Target, a DUF3039 domain-containing protein from Actinomycetes: MEHELRAEYADGSSPDDIDPAVKTWHVVREGDGLTGMCGHELDPGAAVRSVDLWGTGKVPICHSCGALYLRESP

Starting nanobody, numbered sequentially along the chain: QLQLVESGGGLVQAGGSLRLSCTASGSTVYMGWFRQGPGKEREFVASIYWDGDDTYYVDSVKGRFTISRDNAKNTLYLQMNSLKSEDTAVYYCAAVASGSTKVEGHWGKGTRVTVSS

Structure prediction before any mutation:
Amino acid sequence: MEHELRAEYADGSSPDDIDPAVKTWHVVREGDGLTGMCGHELDPGAAVRSVDLWGTGKVPICHSCGALYLRESP
Amino acid sequence: QLQLVESGGGLVQAGGSLRLSCTASGSTVYMGWFRQGPGKEREFVASIYWDGDDTYYVDSVKGRFTISRDNAKNTLYLQMNSLKSEDTAVYYCAAVASGSTKVEGHWGKGTRVTVSS
Repeated sequence: MEHELRAEYADGSSPDDIDPAVKTWHVVREGDGLTGMCGHELDPGAAVRSVDLWGTGKVPICHSCGALYLRESP
Repeated sequence: QLQLVESGGGLVQAGGSLRLSCTASGSTVYMGWFRQGPGKEREFVASIYWDGDDTYYVDSVKGRFTISRDNAKNTLYLQMNSLKSEDTAVYYCAAVASGSTKVEGHWGKGTRVTVSS
């Protein structure tokens, strides 16, 4: 099952900004559209990143998404 | 390979307290506690990021459980107060290692908590 990260932006920031402020990243399953594993609805224009970004450093992943991903990952 | 070892489980009366520990063999960017009760799926309990300030709890434990970490000791804690029989479970420590090029979950073997009435 493939997963990706999609951004939730800080208050006052938009995916249309040049360098938008990301509040947290949510994990989204392939096929779930714009709904994070925690149930958070994401902006269609939100940035997309590989889940592997989480392991590279200090990336703010939504706590619930991170927990659910760890539980269902190999 | 990151290793996680839980301790602190035991038998406790309802209303009592226990403190769980989990020692990691290396640095982590994310740690959390999960639990698996009899006949249930493993469920998320609480999690904490590397800096110790960003914490999260499921609603069923808010106000009763406190997650914390000591980075000098690579140790995660769960202070469990006002324990209820429904808290009976095997408690697992989970983590994401720092500096990994692929995200892989790391799990401890678990520590048993039994809450008696």

All structures and outcomes here were predicted, and none was measured.

## Trial 1

With tyrosine in place of Ser47 and phenylalanine in place of Tyr49, the binder scored below the starting design, which remained the baseline. Ser47 had hydrogen-bonded to target His63, and Tyr49 to the backbone of target Ile61. The variant could not be placed reliably, possibly because both bonds were disrupted.

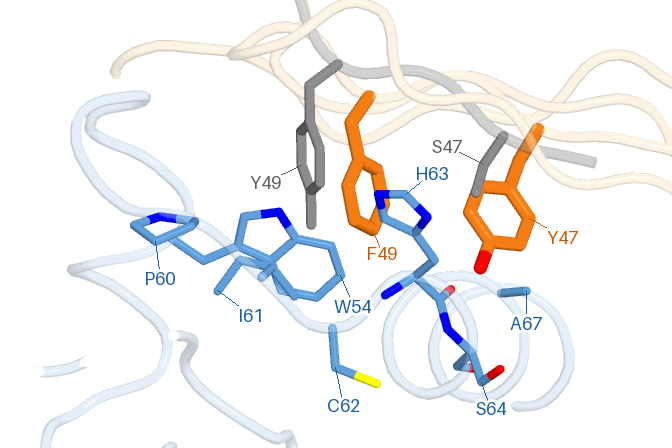
Tyrosine in place of Ser47 and phenylalanine in place of Tyr49 near target Ile61 and His63, with old side chains gray, new ones orange and target residues blue. Here and below, any dashes link polar atoms that lie close in one sampled model; the discussion ignores those that don't recur across predictions.

## Trial 2

Methionine in place of both Tyr30 and Val103, tyrosine in place of Trp50 and glutamine in place of Ser98 were predicted to impair binding severely. Tyr30 and Val103 had both rested against target Trp54, while the other two contributed little contact. Flexible methionines may have fitted that surface poorly, but no dependable complex emerged.

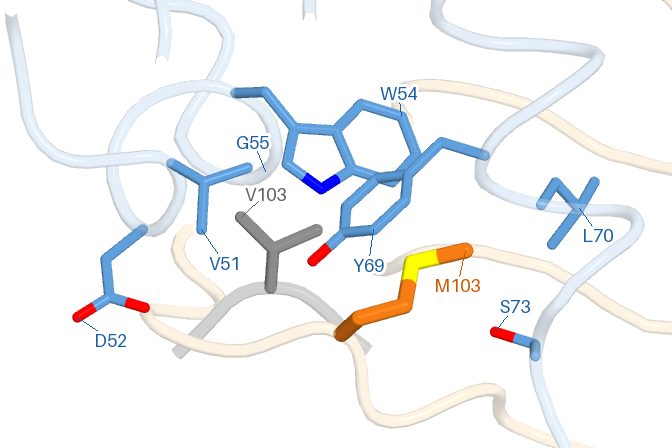
Methionine in place of Val103, near target Val51, Asp52 and Trp54.

## Trial 3

Glutamate in place of Trp50, isoleucine in place of Thr55, threonine in place of Ser100 and serine in place of Lys102 came out far behind in the prediction. The original residues had at most grazed the target, and the variant's placement was uncertain, so contacts did not explain the drop.

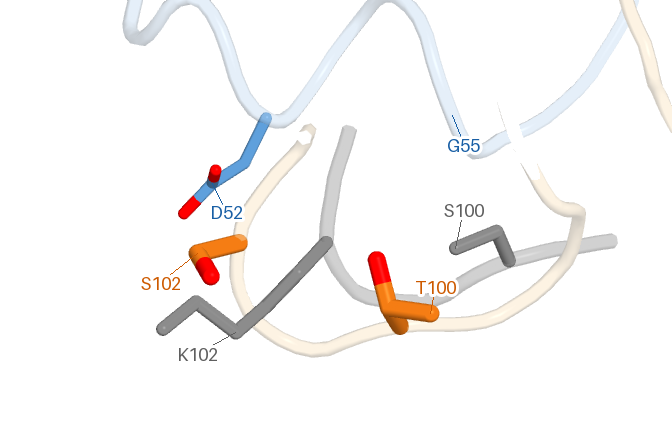
Threonine in place of Ser100 and serine in place of Lys102, beside target Asp52 and Gly55.

## Trial 4

Arginine in place of Tyr56 and asparagine in place of Gly99 were predicted to diminish binding sharply. Tyr56 had lain against target His63, and Gly99 had formed a backbone hydrogen bond with target Gly55. Losing the ring or glycine's flexibility could explain why no convincing arrangement was found.

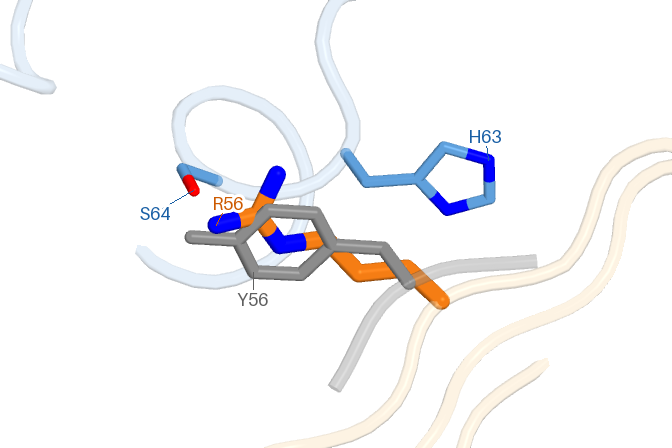
Arginine in place of Tyr56, near target His63 and Ser64.

## Trial 5

Phenylalanine in place of Tyr49 with aspartate in place of Gly105 scored far below the baseline. Phenylalanine lacked the hydroxyl to bond with target Ile61, and aspartate put a charge where glycine had brushed target Leu70. Either could have hurt, and the modelled complex was too uncertain to separate them.

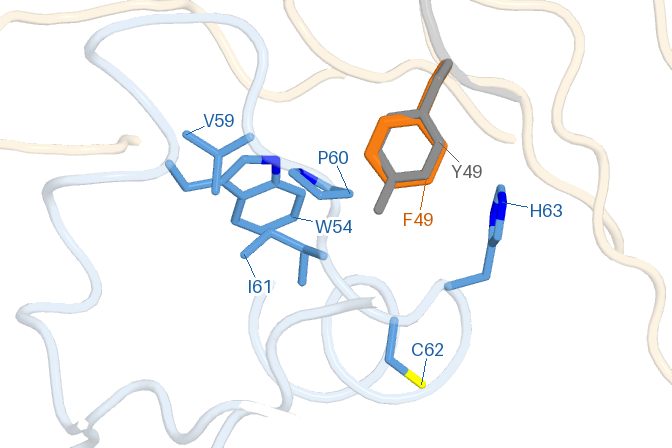
Phenylalanine in place of Tyr49, overlaid on the baseline pose near target Ile61 and His63.

## Trial 6

A variant with glutamate in place of Asp54 and histidine in place of Ser100 was inferior by the score. Glutamate still touched target His63 but lost the hydrogen bond, perhaps being too long, and the new histidine made no lasting contact. Binder Val103 also let go of target Asp52. Added contacts with target Gly66, Leu70 and Ser73 apparently did not compensate.

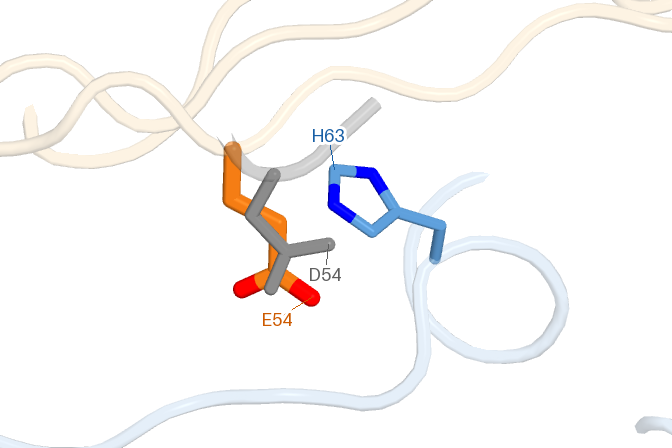
Glutamate in place of Asp54, beside target His63.

## Trial 7

Phenylalanine in place of Tyr56 and aspartate in place of Val96 were predicted to impair binding greatly. Tyr56 had contacted target His63, while Val96 had sat against target Trp54 and Leu70. No reliable structure resulted; burying a charge on that hydrophobic patch was a plausible cause, though not tested alone.

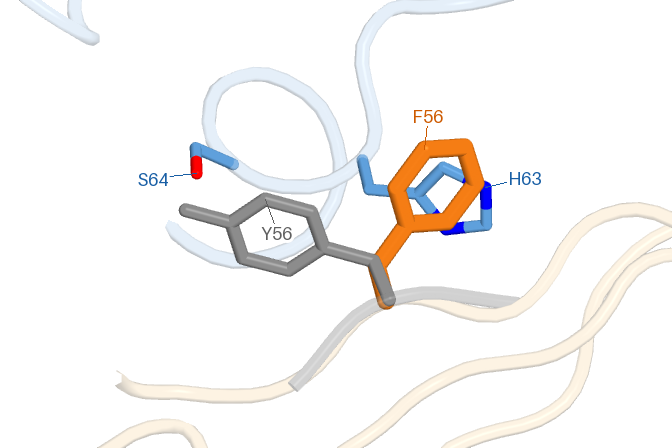
Phenylalanine in place of Tyr56, overlaid on the baseline pose near target His63 and Ser64.

## Trial 8

With glutamine in place of Asp54 and tyrosine in place of Thr101, the design came out behind in the prediction. Binder position 54 now bonded to target His63 through its backbone, while position 101 still only skimmed target Asp52. As with glutamate, a longer side chain seemed unable to reproduce aspartate's bond.

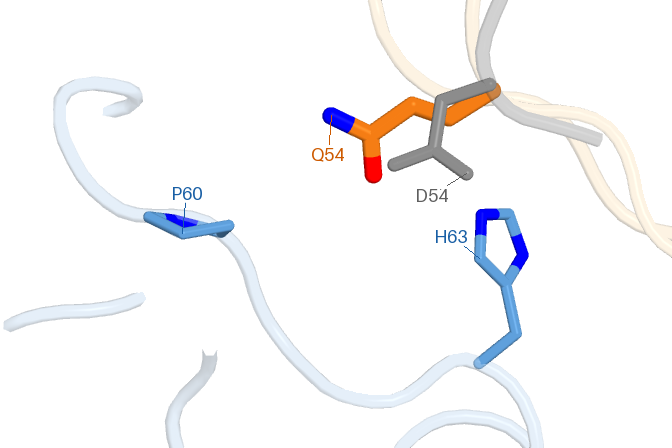
Glutamine in place of Asp54, near target Pro60 and His63.

## Trial 9

Asparagine in place of Tyr30 and tyrosine in place of Trp50 gave a far inferior design by the score. Trp50 had lacked a steady partner, whereas Tyr30 had covered target Trp54 and Leu70. A small polar amide probably could not replace that ring, although the variant's geometry remained unresolved.

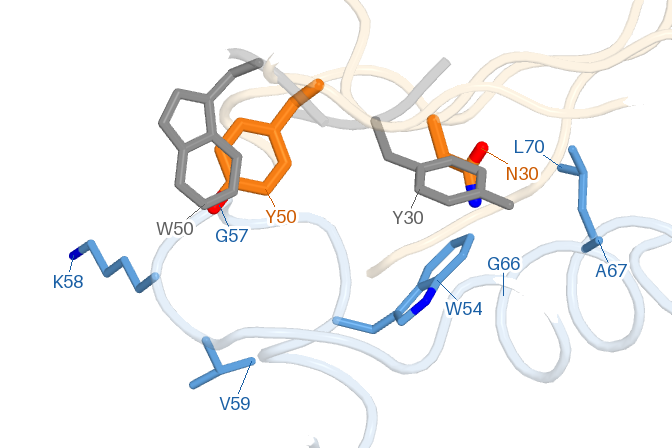
Asparagine in place of Tyr30 and tyrosine in place of Trp50, near target Trp54, Gly57 and Leu70.

## Trial 10

Alanine in place of Val103 and lysine in place of Glu104 scored far below the baseline, with no trustworthy placement. Val103 had nestled against target Val51, Asp52 and Trp54. Alanine offered less surface and no polar group in exchange, though reversing the charge of Glu104, which had no steady contact, may also have mattered.

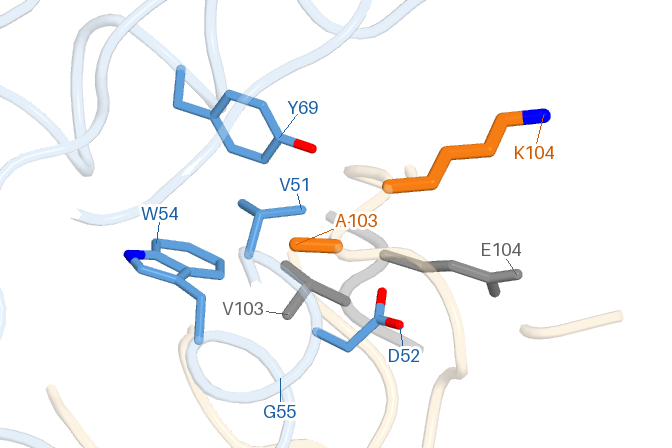
Alanine in place of Val103 and lysine in place of Glu104, near target Val51, Asp52 and Trp54.

## Trial 11

Glutamine in place of Thr55 and tryptophan in place of Val103 were predicted to diminish binding greatly. Thr55 had scarcely reached target His63. Tryptophan may have been too bulky for valine's niche by target Val51 and Trp54, but no clear binding mode emerged.

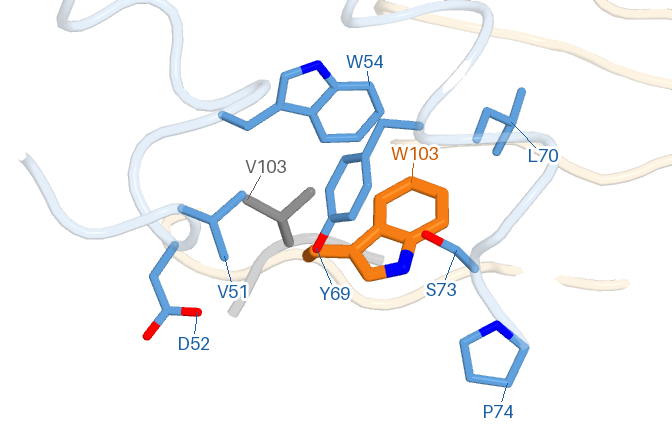
Tryptophan in place of Val103, near target Val51, Trp54 and Tyr69.

## Trial 12

Arginine in place of Tyr30 with isoleucine in place of Thr101 came out far behind in the prediction. Thr101 had been peripheral, whereas arginine brought charge to the position facing hydrophobic target Trp54 and Leu70. That mismatch might explain why the binder found no settled position.

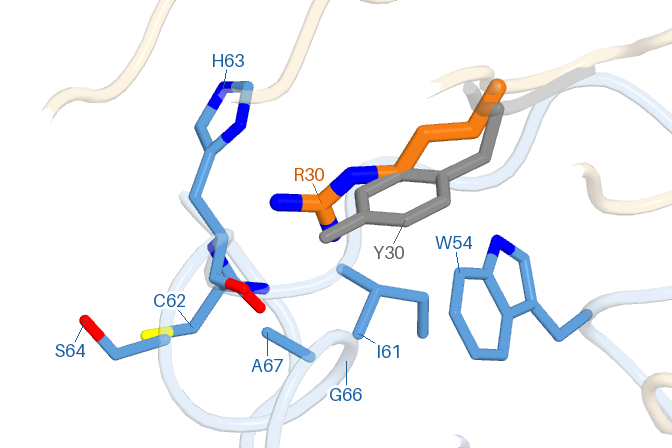
Arginine in place of Tyr30, overlaid on the baseline pose near target Trp54 and His63.

## Trial 13

Threonine in place of Ser100 and asparagine in place of Lys102 were predicted to improve binding, and both entered the baseline. Thr100 turned a glancing contact with target Gly55 into a backbone-to-backbone hydrogen bond, and binder Tyr49 gained a bond to target Trp54. Asn102, like lysine, only grazed target Asp52. Branched threonine may have steadied the loop, but neither substitution was isolated.

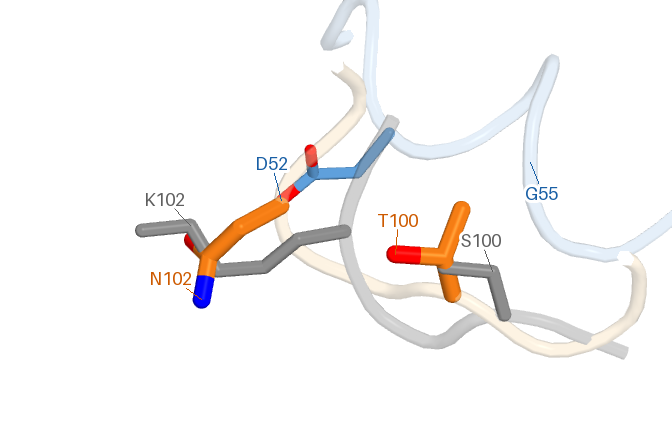
Threonine in place of Ser100 and asparagine in place of Lys102, beside target Asp52 and Gly55.

## Trial 14

Valine in place of Thr28, glutamate in place of Trp50, serine in place of Thr100 and lysine in place of Asn102 scored below the new baseline. Position 100 lost its backbone bond to target Gly55, and glutamate dropped the contacts that Trp50 by then made with target Gly57 and Pro60. Either loss could have counted; position 28 had no steady contact before or after.

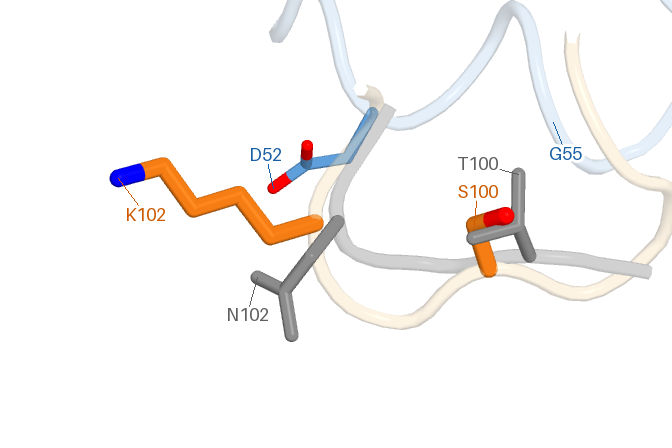
Serine in place of Thr100 and lysine in place of Asn102, beside target Asp52 and Gly55.

## Trial 15

Isoleucine in place of Val29, phenylalanine in place of Tyr30, tyrosine in place of Ser98 and asparagine in place of Val103 came out ahead in the prediction, and all were kept.

Ile29 stayed against target Gly57, Phe30 added target His63 to its contacts with Trp54 and Leu70, and the larger Tyr98 reached target Thr56 and Gly57. Val103 had bonded to target Tyr69 through its backbone; Asn103 left target Trp54 and used its amide to bond with both Asp52 and Tyr69, suggesting that polarity suited this site. Binder Tyr56 and Thr100 also gained bonds to target Ser64 and Thr56, respectively. The credit could not be divided among the substitutions.

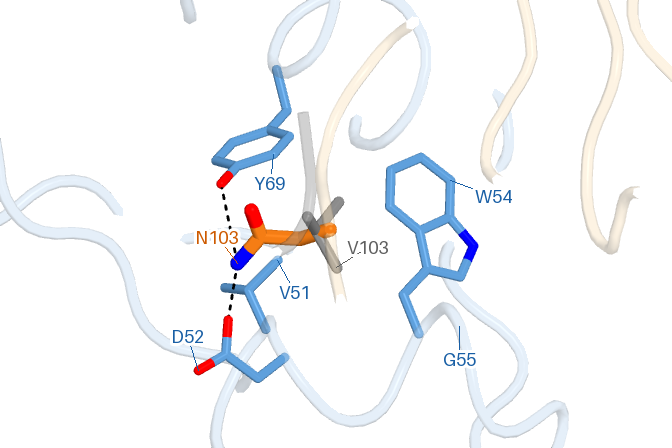
Asparagine in place of Val103, near target Val51, Asp52 and Tyr69.

## Trial 16

With alanine in place of Met31 and glutamate in place of Trp50, the design was superior by the score and became the baseline. Neither position touched the target steadily before or after. Binder Phe30 gained contact with target Gly66, and binder Tyr49 lost its packing against target Trp54, which did not clearly explain the gain.

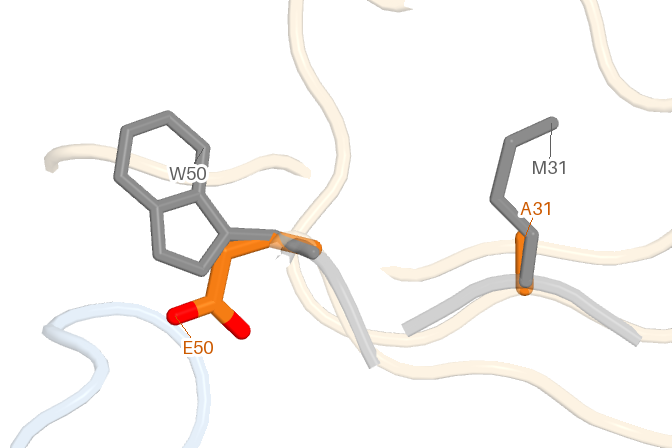
Alanine in place of Met31 and glutamate in place of Trp50, with no target residue near enough to draw.

## Trial 17

Aspartate in place of Asn102 and serine in place of Asn103 were predicted to impair binding. Asn102 by then made backbone bonds with target Asp52 and Gly55; aspartate kept only the first and may have been repelled by Asp52. The smaller serine retained the bonds to target Asp52 and Tyr69 but no longer packed against Asp52.

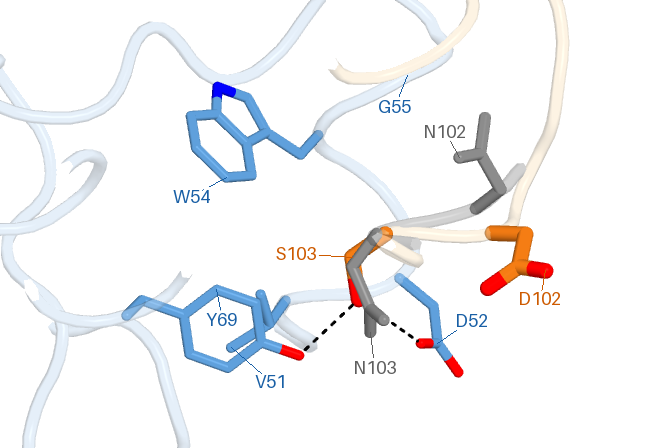
Aspartate in place of Asn102 and serine in place of Asn103, near target Asp52, Gly55 and Tyr69.

## Trial 18

Tyrosine in place of Phe30 and glycine in place of Ser47 scored far below the baseline. Phe30 had fitted among target Trp54, His63, Gly66 and Leu70, and Ser47 had bonded to His63. Without a credible complex, the effects of adding one hydroxyl and removing another could not be separated.

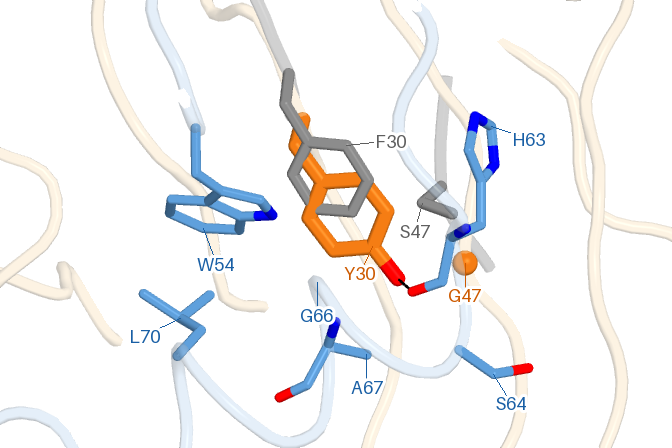
Tyrosine in place of Phe30 and glycine in place of Ser47, near target Trp54, His63 and Leu70.

## Trial 19

Tyrosine in place of Phe30 and valine in place of Asn103 were far inferior by the score. Tyr30 gained hydrogen bonds to the backbone of target His63 and Ala67 but stopped packing against His63. Valine gave up the amide bonds to target Asp52 and Tyr69, while binder Thr100 and Asn102 lost backbone bonds to target Thr56 and Asp52. That weakened network probably outweighed the new bonds.

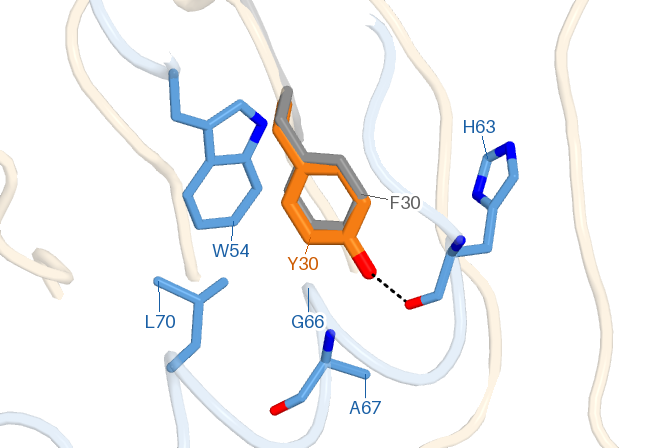
Tyrosine in place of Phe30, near target Trp54, His63 and Ala67.

## What the predictions favored

The best design came from trial 16, included the substitutions of trials 13 and 15, and scored far above the start.

Final nanobody: QLQLVESGGGLVQAGGSLRLSCTASGSTIFAGWFRQGPGKEREFVASIYEDGDDTYYVDSVKGRFTISRDNAKNTLYLQMNSLKSEDTAVYYCAAVAYGTTNNEGHWGKGTRVTVSS

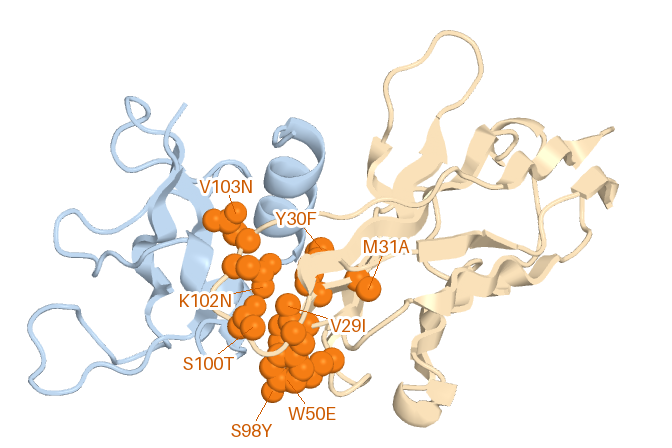
The whole final complex, with the target pale blue, the binder pale orange and side chains that differ from the start as orange spheres.

The predictions favored hydrophobic cover for target Trp54 and Leu70, supplied by binder Phe30 and Val96, with Trp107 also on Leu70. Around target His63, they favored short hydrogen-bonding side chains at binder Ser47 and Asp54, flanked by Tyr49 and Tyr56. Binder Gly99, Thr100 and Asn102 paired with the target backbone at Asp52, Gly55 and Thr56, while a compact amide at binder position 103 bridged target Asp52 and Tyr69.

They disfavored binders with a nonaromatic residue at 30, a longer side chain at 54, no hydroxyl at 49, a charge at 96, or methionine, alanine or tryptophan at 103, as well as those replacing Ser47, Tyr56 or Gly99. Every trial combined substitutions, so these single-position preferences remained inferences.